Biochemist: What surface does this nanobody cover?

Structural biologist: A mostly helical face of vacuolar protein sorting-associated protein 28 from Basidiomycota, mixing hydrophobic, polar and charged side chains. Every structure and outcome here reflects a model's prediction of the interface, with nothing measured in a lab.

Biochemist: These are the sequences, each numbered sequentially rather than by an antibody scheme.

Target: MDHPAALHRIQVGVPATVEHSSEAGPETAKWVAETTQWFITFADALKLGMRAKDQLHPHLQELVTSYARFKGSKDWEGRSKMVGWLITLNGMKASEQLTEEQVRQLSFDIEHAYGEFLRSLSSKEDHS

Starting nanobody: EVQLVESGGGLVQAGGSLRLSCVASGITDDLELAAWYRQPPGNERDWVATILDEEIYYADSVKGRFTVSRDNAKNTLYLQMNSLEPEDTATYYCWDYENSIWGQGTLVTVSS

A model of the two together, with the target as the first chain:
Amino acid sequence: MDHPAALHRIQVGVPATVEHSSEAGPETAKWVAETTQWFITFADALKLGMRAKDQLHPHLQELVTSYARFKGSKDWEGRSKMVGWLITLNGMKASEQLTEEQVRQLSFDIEHAYGEFLRSLSSKEDHS
Amino acid sequence: EVQLVESGGGLVQAGGSLRLSCVASGITDDLELAAWYRQPPGNERDWVATILDEEIYYADSVKGRFTVSRDNAKNTLYLQMNSLEPEDTATYYCWDYENSIWGQGTLVTVSS
């Protein structure tokens, strides 16, 4: 059982640093909330044992769509990994299922992408 | 304001070719993560191809027949469609992940 604490922390919601960012504005706060929600939703789908394309693809599509709206995401390792999984799912038949090894790797890649996402929100800490 | 406009659709006989364009305006970046989708009449939207930076991925049904290219100077994504079949009949859409926007679509009709 890898990374249960990380998945649990994802489920607790929006990072506090976003709530204190006066420069971000309402649009950035909305993006952070939506992207966090999609990360949590996808992690929960995997945790609940969803493995078929038609179960996973809609959630991953929303996550990638929300994630990619931040222009800084171009430089994140998680971007290409998540798009790569989306392309993998696109090539599968609707009821085709990921293998256990694929699910483990996908879970790891999602957790890594979430960590990058959170670090990007805190990467420019203010001393004021 | 970001806007995507597809063009180049039309009526073509089976075995023929068409080149679709997706022109992006109001963007500050190149179309680095974008896709072509198509919606056959009465059906759900199907994935056709995705461009991620310099890499291009295709659905099995179009591999070898369709080619995506990008002209960054014009902010334009192209779909060259060769050896068209009646089942390629659909409205073709481009999708920009970074701006979360669809184009209006361009209708391709392939007659037998």
């Amino acid at each position: 059982m890898d990374h249960p604490a990380a998945l649990h922390r994802i489920q607790v919601g929006v990072p506090a640093t976003v709530e204190h960012s006066s420069e971000a504005g309402p649009e950035t706060a909305k993006w952070v909330a939506e992207t966090t929600q999609w990360f949590i939703t996808f992690a929960d789908a995997l945790k609940l044992g969803m493995r078929a394309k038609d179960q996973l693809h809609p959630h991953l599509q929303e996550l990638v769509t929300s994630y990619a709206r931040f222009k800084g995401s171009k430089d994140w390792e998680g971007r290409s990994k998540m798009v790569g999984w989306l392309i993998t799912l696109n090539g599968m038949k609707a009821s085709e299922q990921l293998t256990e090894e694929q699910v483990r790797q996908l879970s790891f890649d999602i957790e890594h992408a979430y960590g990058e996402f959170l670090r990007s929100l805190s990467s420019k800490e203010d001393h004021s | 304001e970001v806007q995507l406009v597809e063009s180049g659709g039309g009526l073509v006989q089976a075995g023929g070719s068409l080149r679709l364009s997706c022109v992006a305006s109001g963007i500050t970046d190149d179309l680095e993560l974008a896709a072509w989708y198509r919606q056959p009449p009465g059906n759900e939207r199907d994935w056709v191809a995705t461009i991620l930076d310099e890499e291009i991925y295709y659905a099995d049904s179009v591999k070898g027949r369709f080619t995506v290219s990008r002209d960054n100077a014009k902010n334009t994504l192209y779909l060259q469609m060769n050896s068209l079949e009646p089942e390629d009949t659909a409205t073709y859409y481009c999708w920009d992940y970074e701006n979360s926007i669809w184009g209006q679509g361009t209708l391709v009709t392939v007659s037998s």

Each candidate is compared with the reference, the best design so far. What does the binder mutation leucine 52 to arginine do in CDR2?

Structural biologist: Predicted binding is weaker. Arginine still lies against the target's Ser80 and Val83 and adds hydrogen bonding to Ser80, but the binder's Asp53 loses its salt bridge to target Arg79. Another positive charge may be unwelcome there.

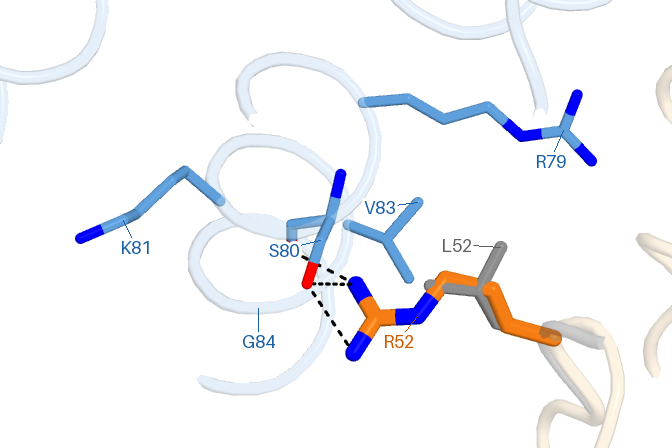
Leucine 52 to arginine near Arg79, Ser80 and Val83, with the old side chain gray, the new one orange and target residues blue. In every panel, a dashed line is a polar contact in that particular model; the description keeps to bonds found in a majority of the models.

Biochemist: And leucine 33 to lysine, in CDR1?

Structural biologist: It ranks far lower. Leucine rests against the target's Val83, whereas lysine leaves no reliable binding arrangement. A charge probably suits that hydrophobic contact poorly.

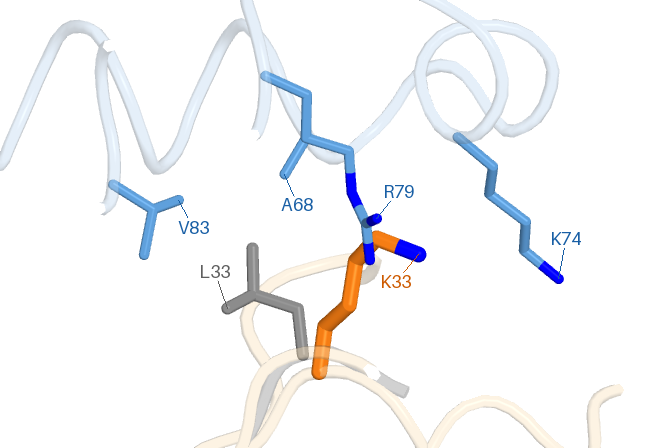
Leucine 33 to lysine, with target Ala68, Lys74, Arg79 and Val83.

Biochemist: What about aspartate 29 to leucine, in the same loop?

Structural biologist: That is predicted to weaken binding. Aspartate pairs with the target's Lys71 and Lys74, which leucine cannot do. It finds no lasting partner, and the binder shifts.

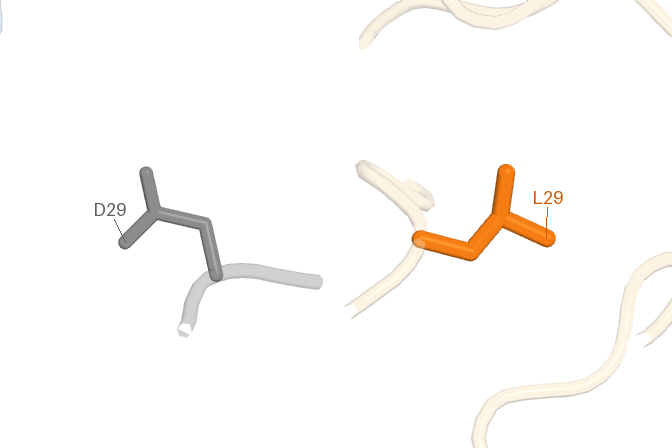
Aspartate 29 to leucine, with no target residue close enough to draw.

Biochemist: How does serine 100 to phenylalanine fare in CDR3?

Structural biologist: It scores far below the reference. Serine only grazes the target's Thr65 and Arg69, and with phenylalanine the complex becomes uncertain. The rigid ring may not fit.

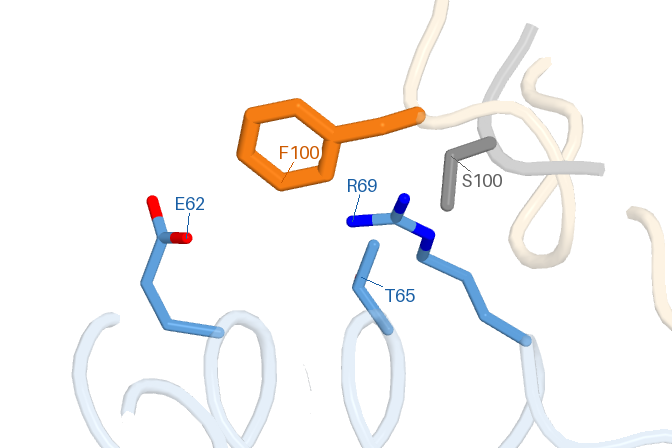
Serine 100 to phenylalanine, with target Glu62, Thr65 and Arg69.

Biochemist: Take leucine 52 to tyrosine, tyrosine 57 to asparagine and tryptophan 95 to threonine together.

Structural biologist: Predicted binding is much weaker. The original side chains meet the target's Ser80 and Val83, Ile87, and Thr65, respectively, and the candidate has no dependable placement. Losing aromatic surface could matter, but no single mutation can be blamed.

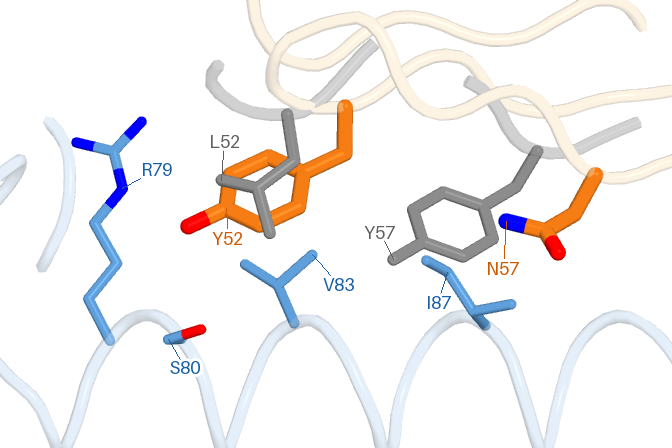
Leucine 52 to tyrosine and tyrosine 57 to asparagine, with target Ser80, Val83 and Ile87.

Biochemist: And threonine 28 to valine, in CDR1?

Structural biologist: It is predicted to be tolerated, ranking about level. Threonine just brushes the target's Lys71 and valine makes no lasting contact, so little seems at stake.

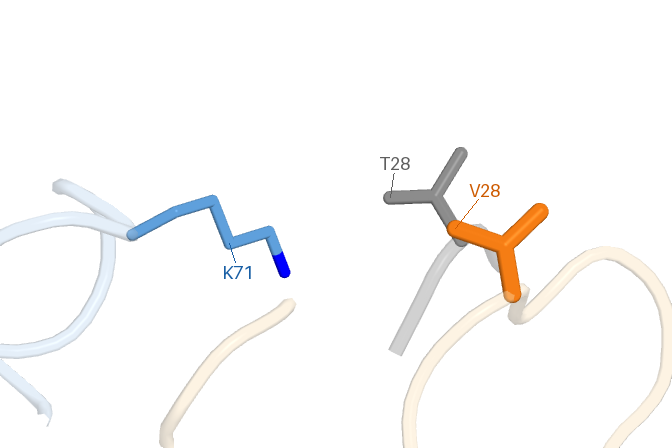
Threonine 28 to valine beside target Lys71.

Biochemist: What happens with leucine 33 to tryptophan?

Structural biologist: The candidate ranks far lower. Leucine's contact with target Val83 gives way to an uncertain complex. Tryptophan is hydrophobic too, but may be too bulky here.

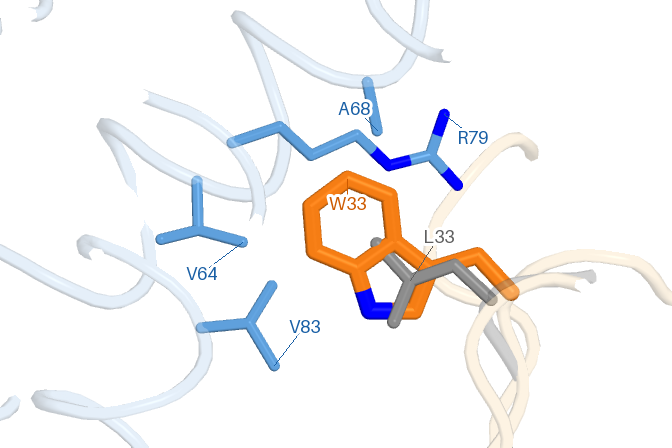
Leucine 33 to tryptophan, with target Val64, Ala68, Arg79 and Val83.

Biochemist: Suppose we combine glutamate 32 to glycine, leucine 33 to lysine and serine 100 to alanine.

Structural biologist: That is predicted to be severely damaging, and no convincing arrangement emerges. Glycine cannot replace glutamate's salt bridge to target Lys74, but Lys33 alone already causes a similar drop, so the other mutations cannot be judged.

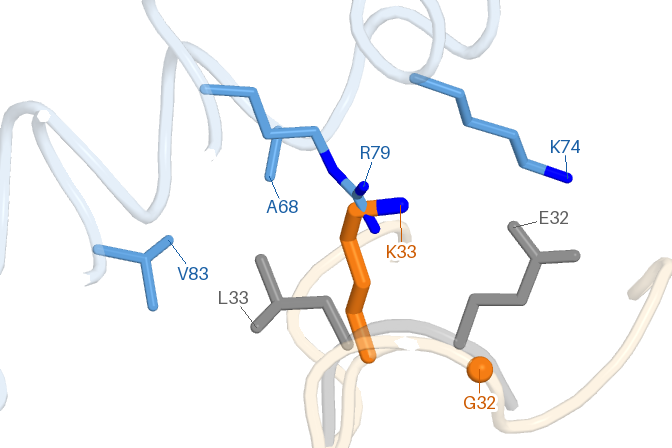
Glutamate 32 to glycine and leucine 33 to lysine, with target Lys74, Arg79 and Val83.

Biochemist: Within CDR3, what about tryptophan 95 to glycine, glutamate 98 to tyrosine and serine 100 to asparagine?

Structural biologist: Together they score far below the reference. They remove the ring touching target Thr65 and the acid paired with target Arg79, and the binder cannot be placed reliably. Their separate effects are unknown.

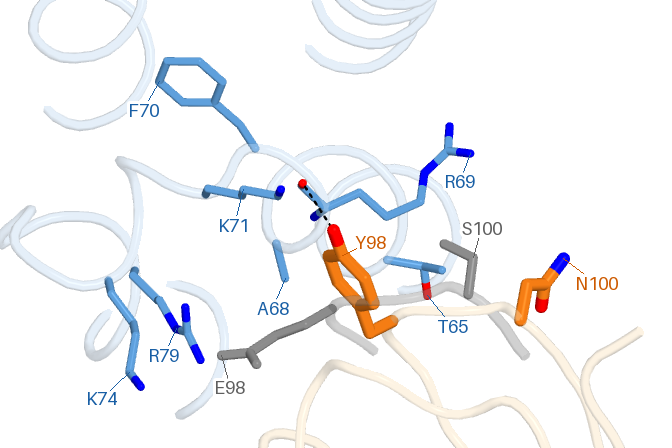
Glutamate 98 to tyrosine and serine 100 to asparagine, with target Thr65, Arg69 and Arg79.

Biochemist: And glutamate 32 to aspartate, in CDR1?

Structural biologist: Predicted binding is stronger, and this becomes the reference. The shorter acid keeps the salt bridge to target Lys74 while giving up some packing against it. Those contacts don't explain the gain.

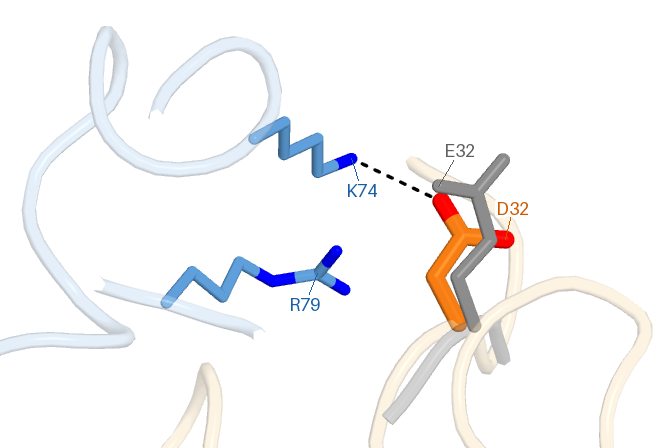
Glutamate 32 to aspartate, with target Lys74 and Arg79.

Biochemist: On that background, consider glutamate 54 to aspartate, glutamate 98 to phenylalanine and serine 100 to arginine.

Structural biologist: This candidate ranks higher, and all three mutations carry forward. Glu98 touches the target's Ala68 and pairs with Lys74 and Arg79. Phe98 instead lies across Thr65, Ala68 and Arg69, with a backbone hydrogen bond to Arg69. Arg100 reaches target Glu62, though it sits near the like-charged Arg69. Neither acid at position 54 makes steady contact.

The binder also shifts: its Asp32 switches from target Lys74 to Lys71, and its Leu33 leaves Val83, which its Tyr57 now meets. This comparison alone cannot assign credit.

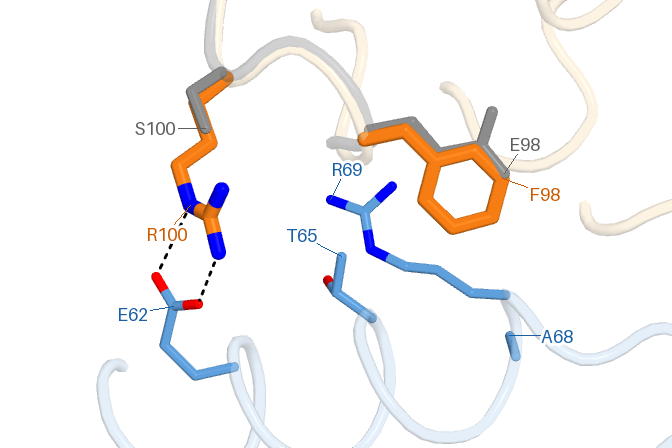
Glutamate 98 to phenylalanine and serine 100 to arginine, with target Glu62, Thr65, Ala68 and Arg69.

Biochemist: What does reversing just one, phenylalanine 98 to glutamate, do?

Structural biologist: It is predicted to weaken binding. Glutamate only skims the target's Ala68, Arg69, Lys71 and Lys74, and the binder's Asp32 and Leu33 return to their earlier partners. That isolates a contribution from Phe98, probably through its ring covering the helix.

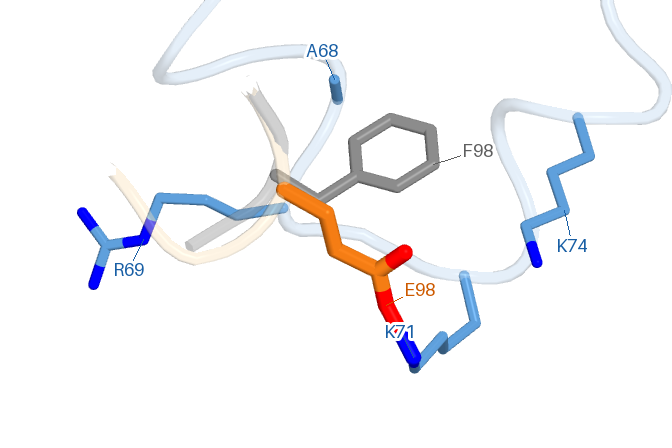
Phenylalanine 98 to glutamate, with target Ala68, Arg69, Lys71 and Lys74.

Biochemist: How about threonine 28 to serine, aspartate 53 to glycine and phenylalanine 98 to arginine?

Structural biologist: Predicted binding is much weaker. Arg98 keeps the backbone hydrogen bond but loses the ring's packing, while Gly53 forfeits salt bridges to target Lys71 and Arg79. Position 28 stays out of contact. Either loss could matter, as could the added positive charge.

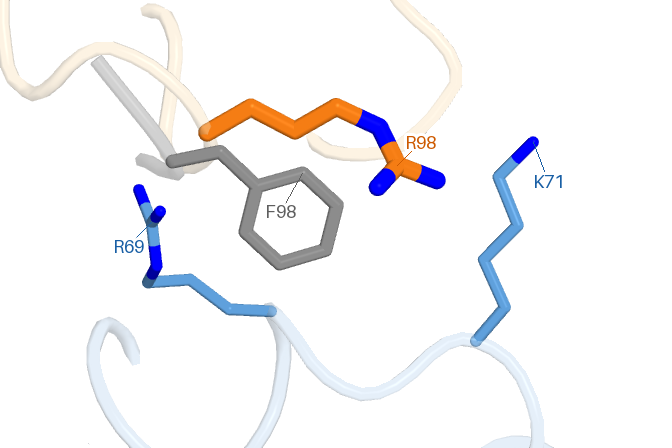
Phenylalanine 98 to arginine, with target Arg69 and Lys71.

Biochemist: And leucine 52 to glutamine, tyrosine 97 to leucine and phenylalanine 98 to glutamine?

Structural biologist: They score far below the reference. Position 52 trades target Arg79 for Val83, and Leu97 loses tyrosine's contact with target Gln61. Gln98 touches and hydrogen-bonds to Ala68 but no longer covers Thr65 and Arg69. Reduced aromatic packing is a plausible cause, though the mutations are not separated.

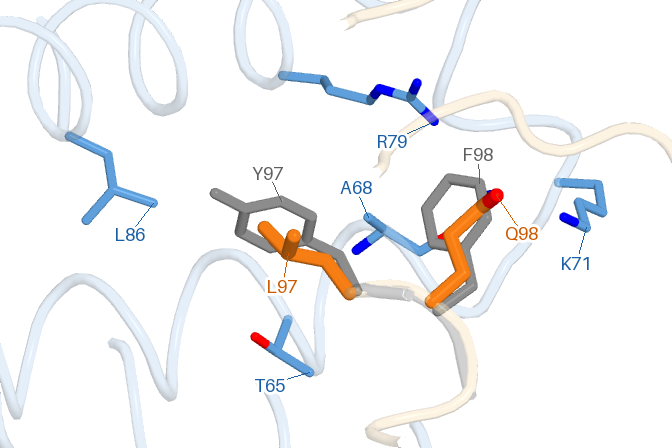
Tyrosine 97 to leucine and phenylalanine 98 to glutamine, with target Thr65, Ala68 and Leu86.

Biochemist: What does leucine 33 to phenylalanine do?

Structural biologist: It is predicted to be advantageous and becomes the reference. In the shifted arrangement, leucine hardly reaches the target's Thr65 and Ala68. Phenylalanine settles against both and Val64, apparently filling spare room. Tryptophan's poor showing comes from the starting arrangement, so either its size or its surroundings could explain the difference.

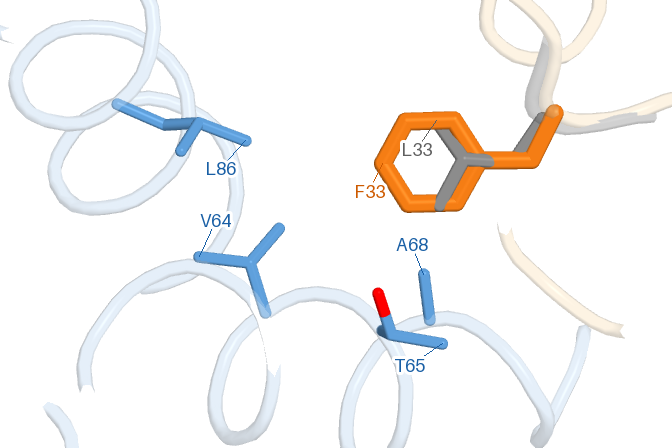
Leucine 33 to phenylalanine, with target Val64, Thr65, Ala68 and Leu86.

Biochemist: And arginine 100 to alanine?

Structural biologist: Predicted binding is essentially unchanged, so Arg100 stays. Alanine loses the salt bridge to target Glu62 but also removes the like charge beside Arg69. Those effects may cancel.

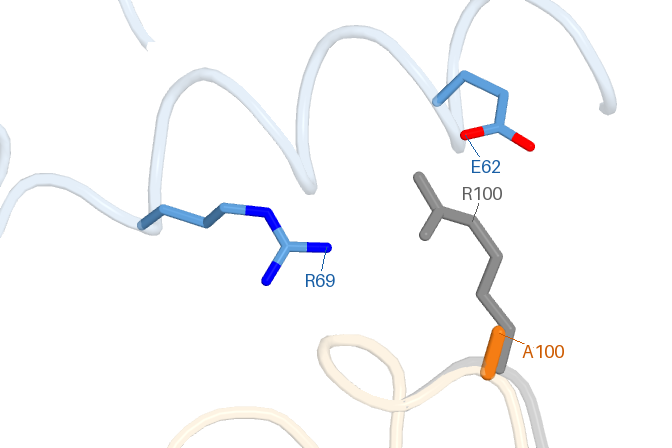
Arginine 100 to alanine, with target Glu62 and Arg69.

Biochemist: What about aspartate 32 to tyrosine?

Structural biologist: It ranks about level, and the reference keeps Asp32. Tyrosine replaces the salt bridge to target Lys71 with packing against it and a hydrogen bond to Arg79, while the binder's Asp53 loses its pairing with Arg79. The exchange looks roughly even.

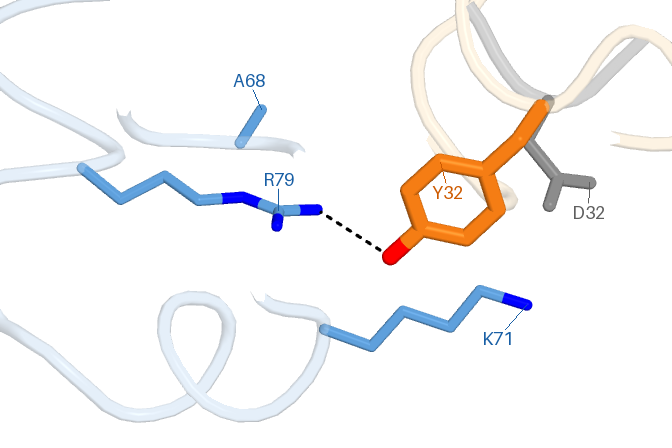
Aspartate 32 to tyrosine, with target Ala68, Lys71 and Arg79.

Biochemist: Which design is best overall?

Structural biologist: The one carrying Asp32, Phe33, Asp54, Phe98 and Arg100. It ranks far above the start, with a confidently predicted interface.

Final nanobody: EVQLVESGGGLVQAGGSLRLSCVASGITDDLDFAAWYRQPPGNERDWVATILDDEIYYADSVKGRFTVSRDNAKNTLYLQMNSLEPEDTATYYCWDYFNRIWGQGTLVTVSS

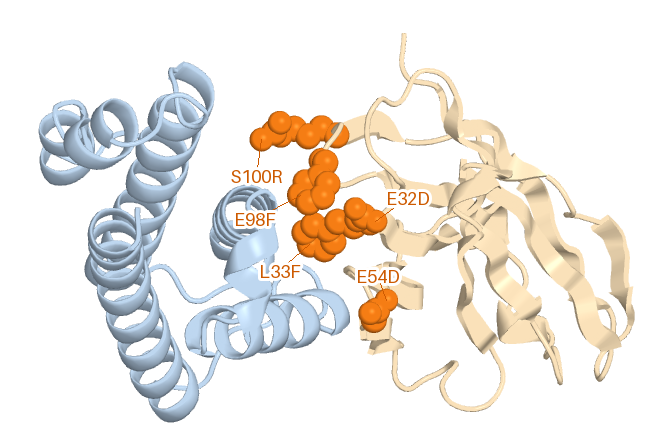
The final complex, with the target pale blue, the binder pale orange and the mutated side chains as orange spheres.

Biochemist: So what does this target want from a binder?

Structural biologist: The predictions most clearly favor phenylalanines at binder positions 33 and 98, covering the target helix at Val64, Thr65, Ala68 and Arg69. The binder's Trp47, Thr50, Leu52 and Tyr57 extend the packing over target Arg79, Val83, Ile87 and Asn90, and its Tyr97 meets Gln61, though most of these are not tested individually.

Acids at binder positions 32 and 53 complement target Lys71 and Arg79, although tyrosine also serves at 32. Position 100 accepts arginine or alanine. In the starting arrangement, the predictions argue against lysine or tryptophan at 33, arginine at 52, phenylalanine at 100 and leucine in place of Asp29. Overall, they favor well-fitted rings on the helix, with acids beside the target's basic residues.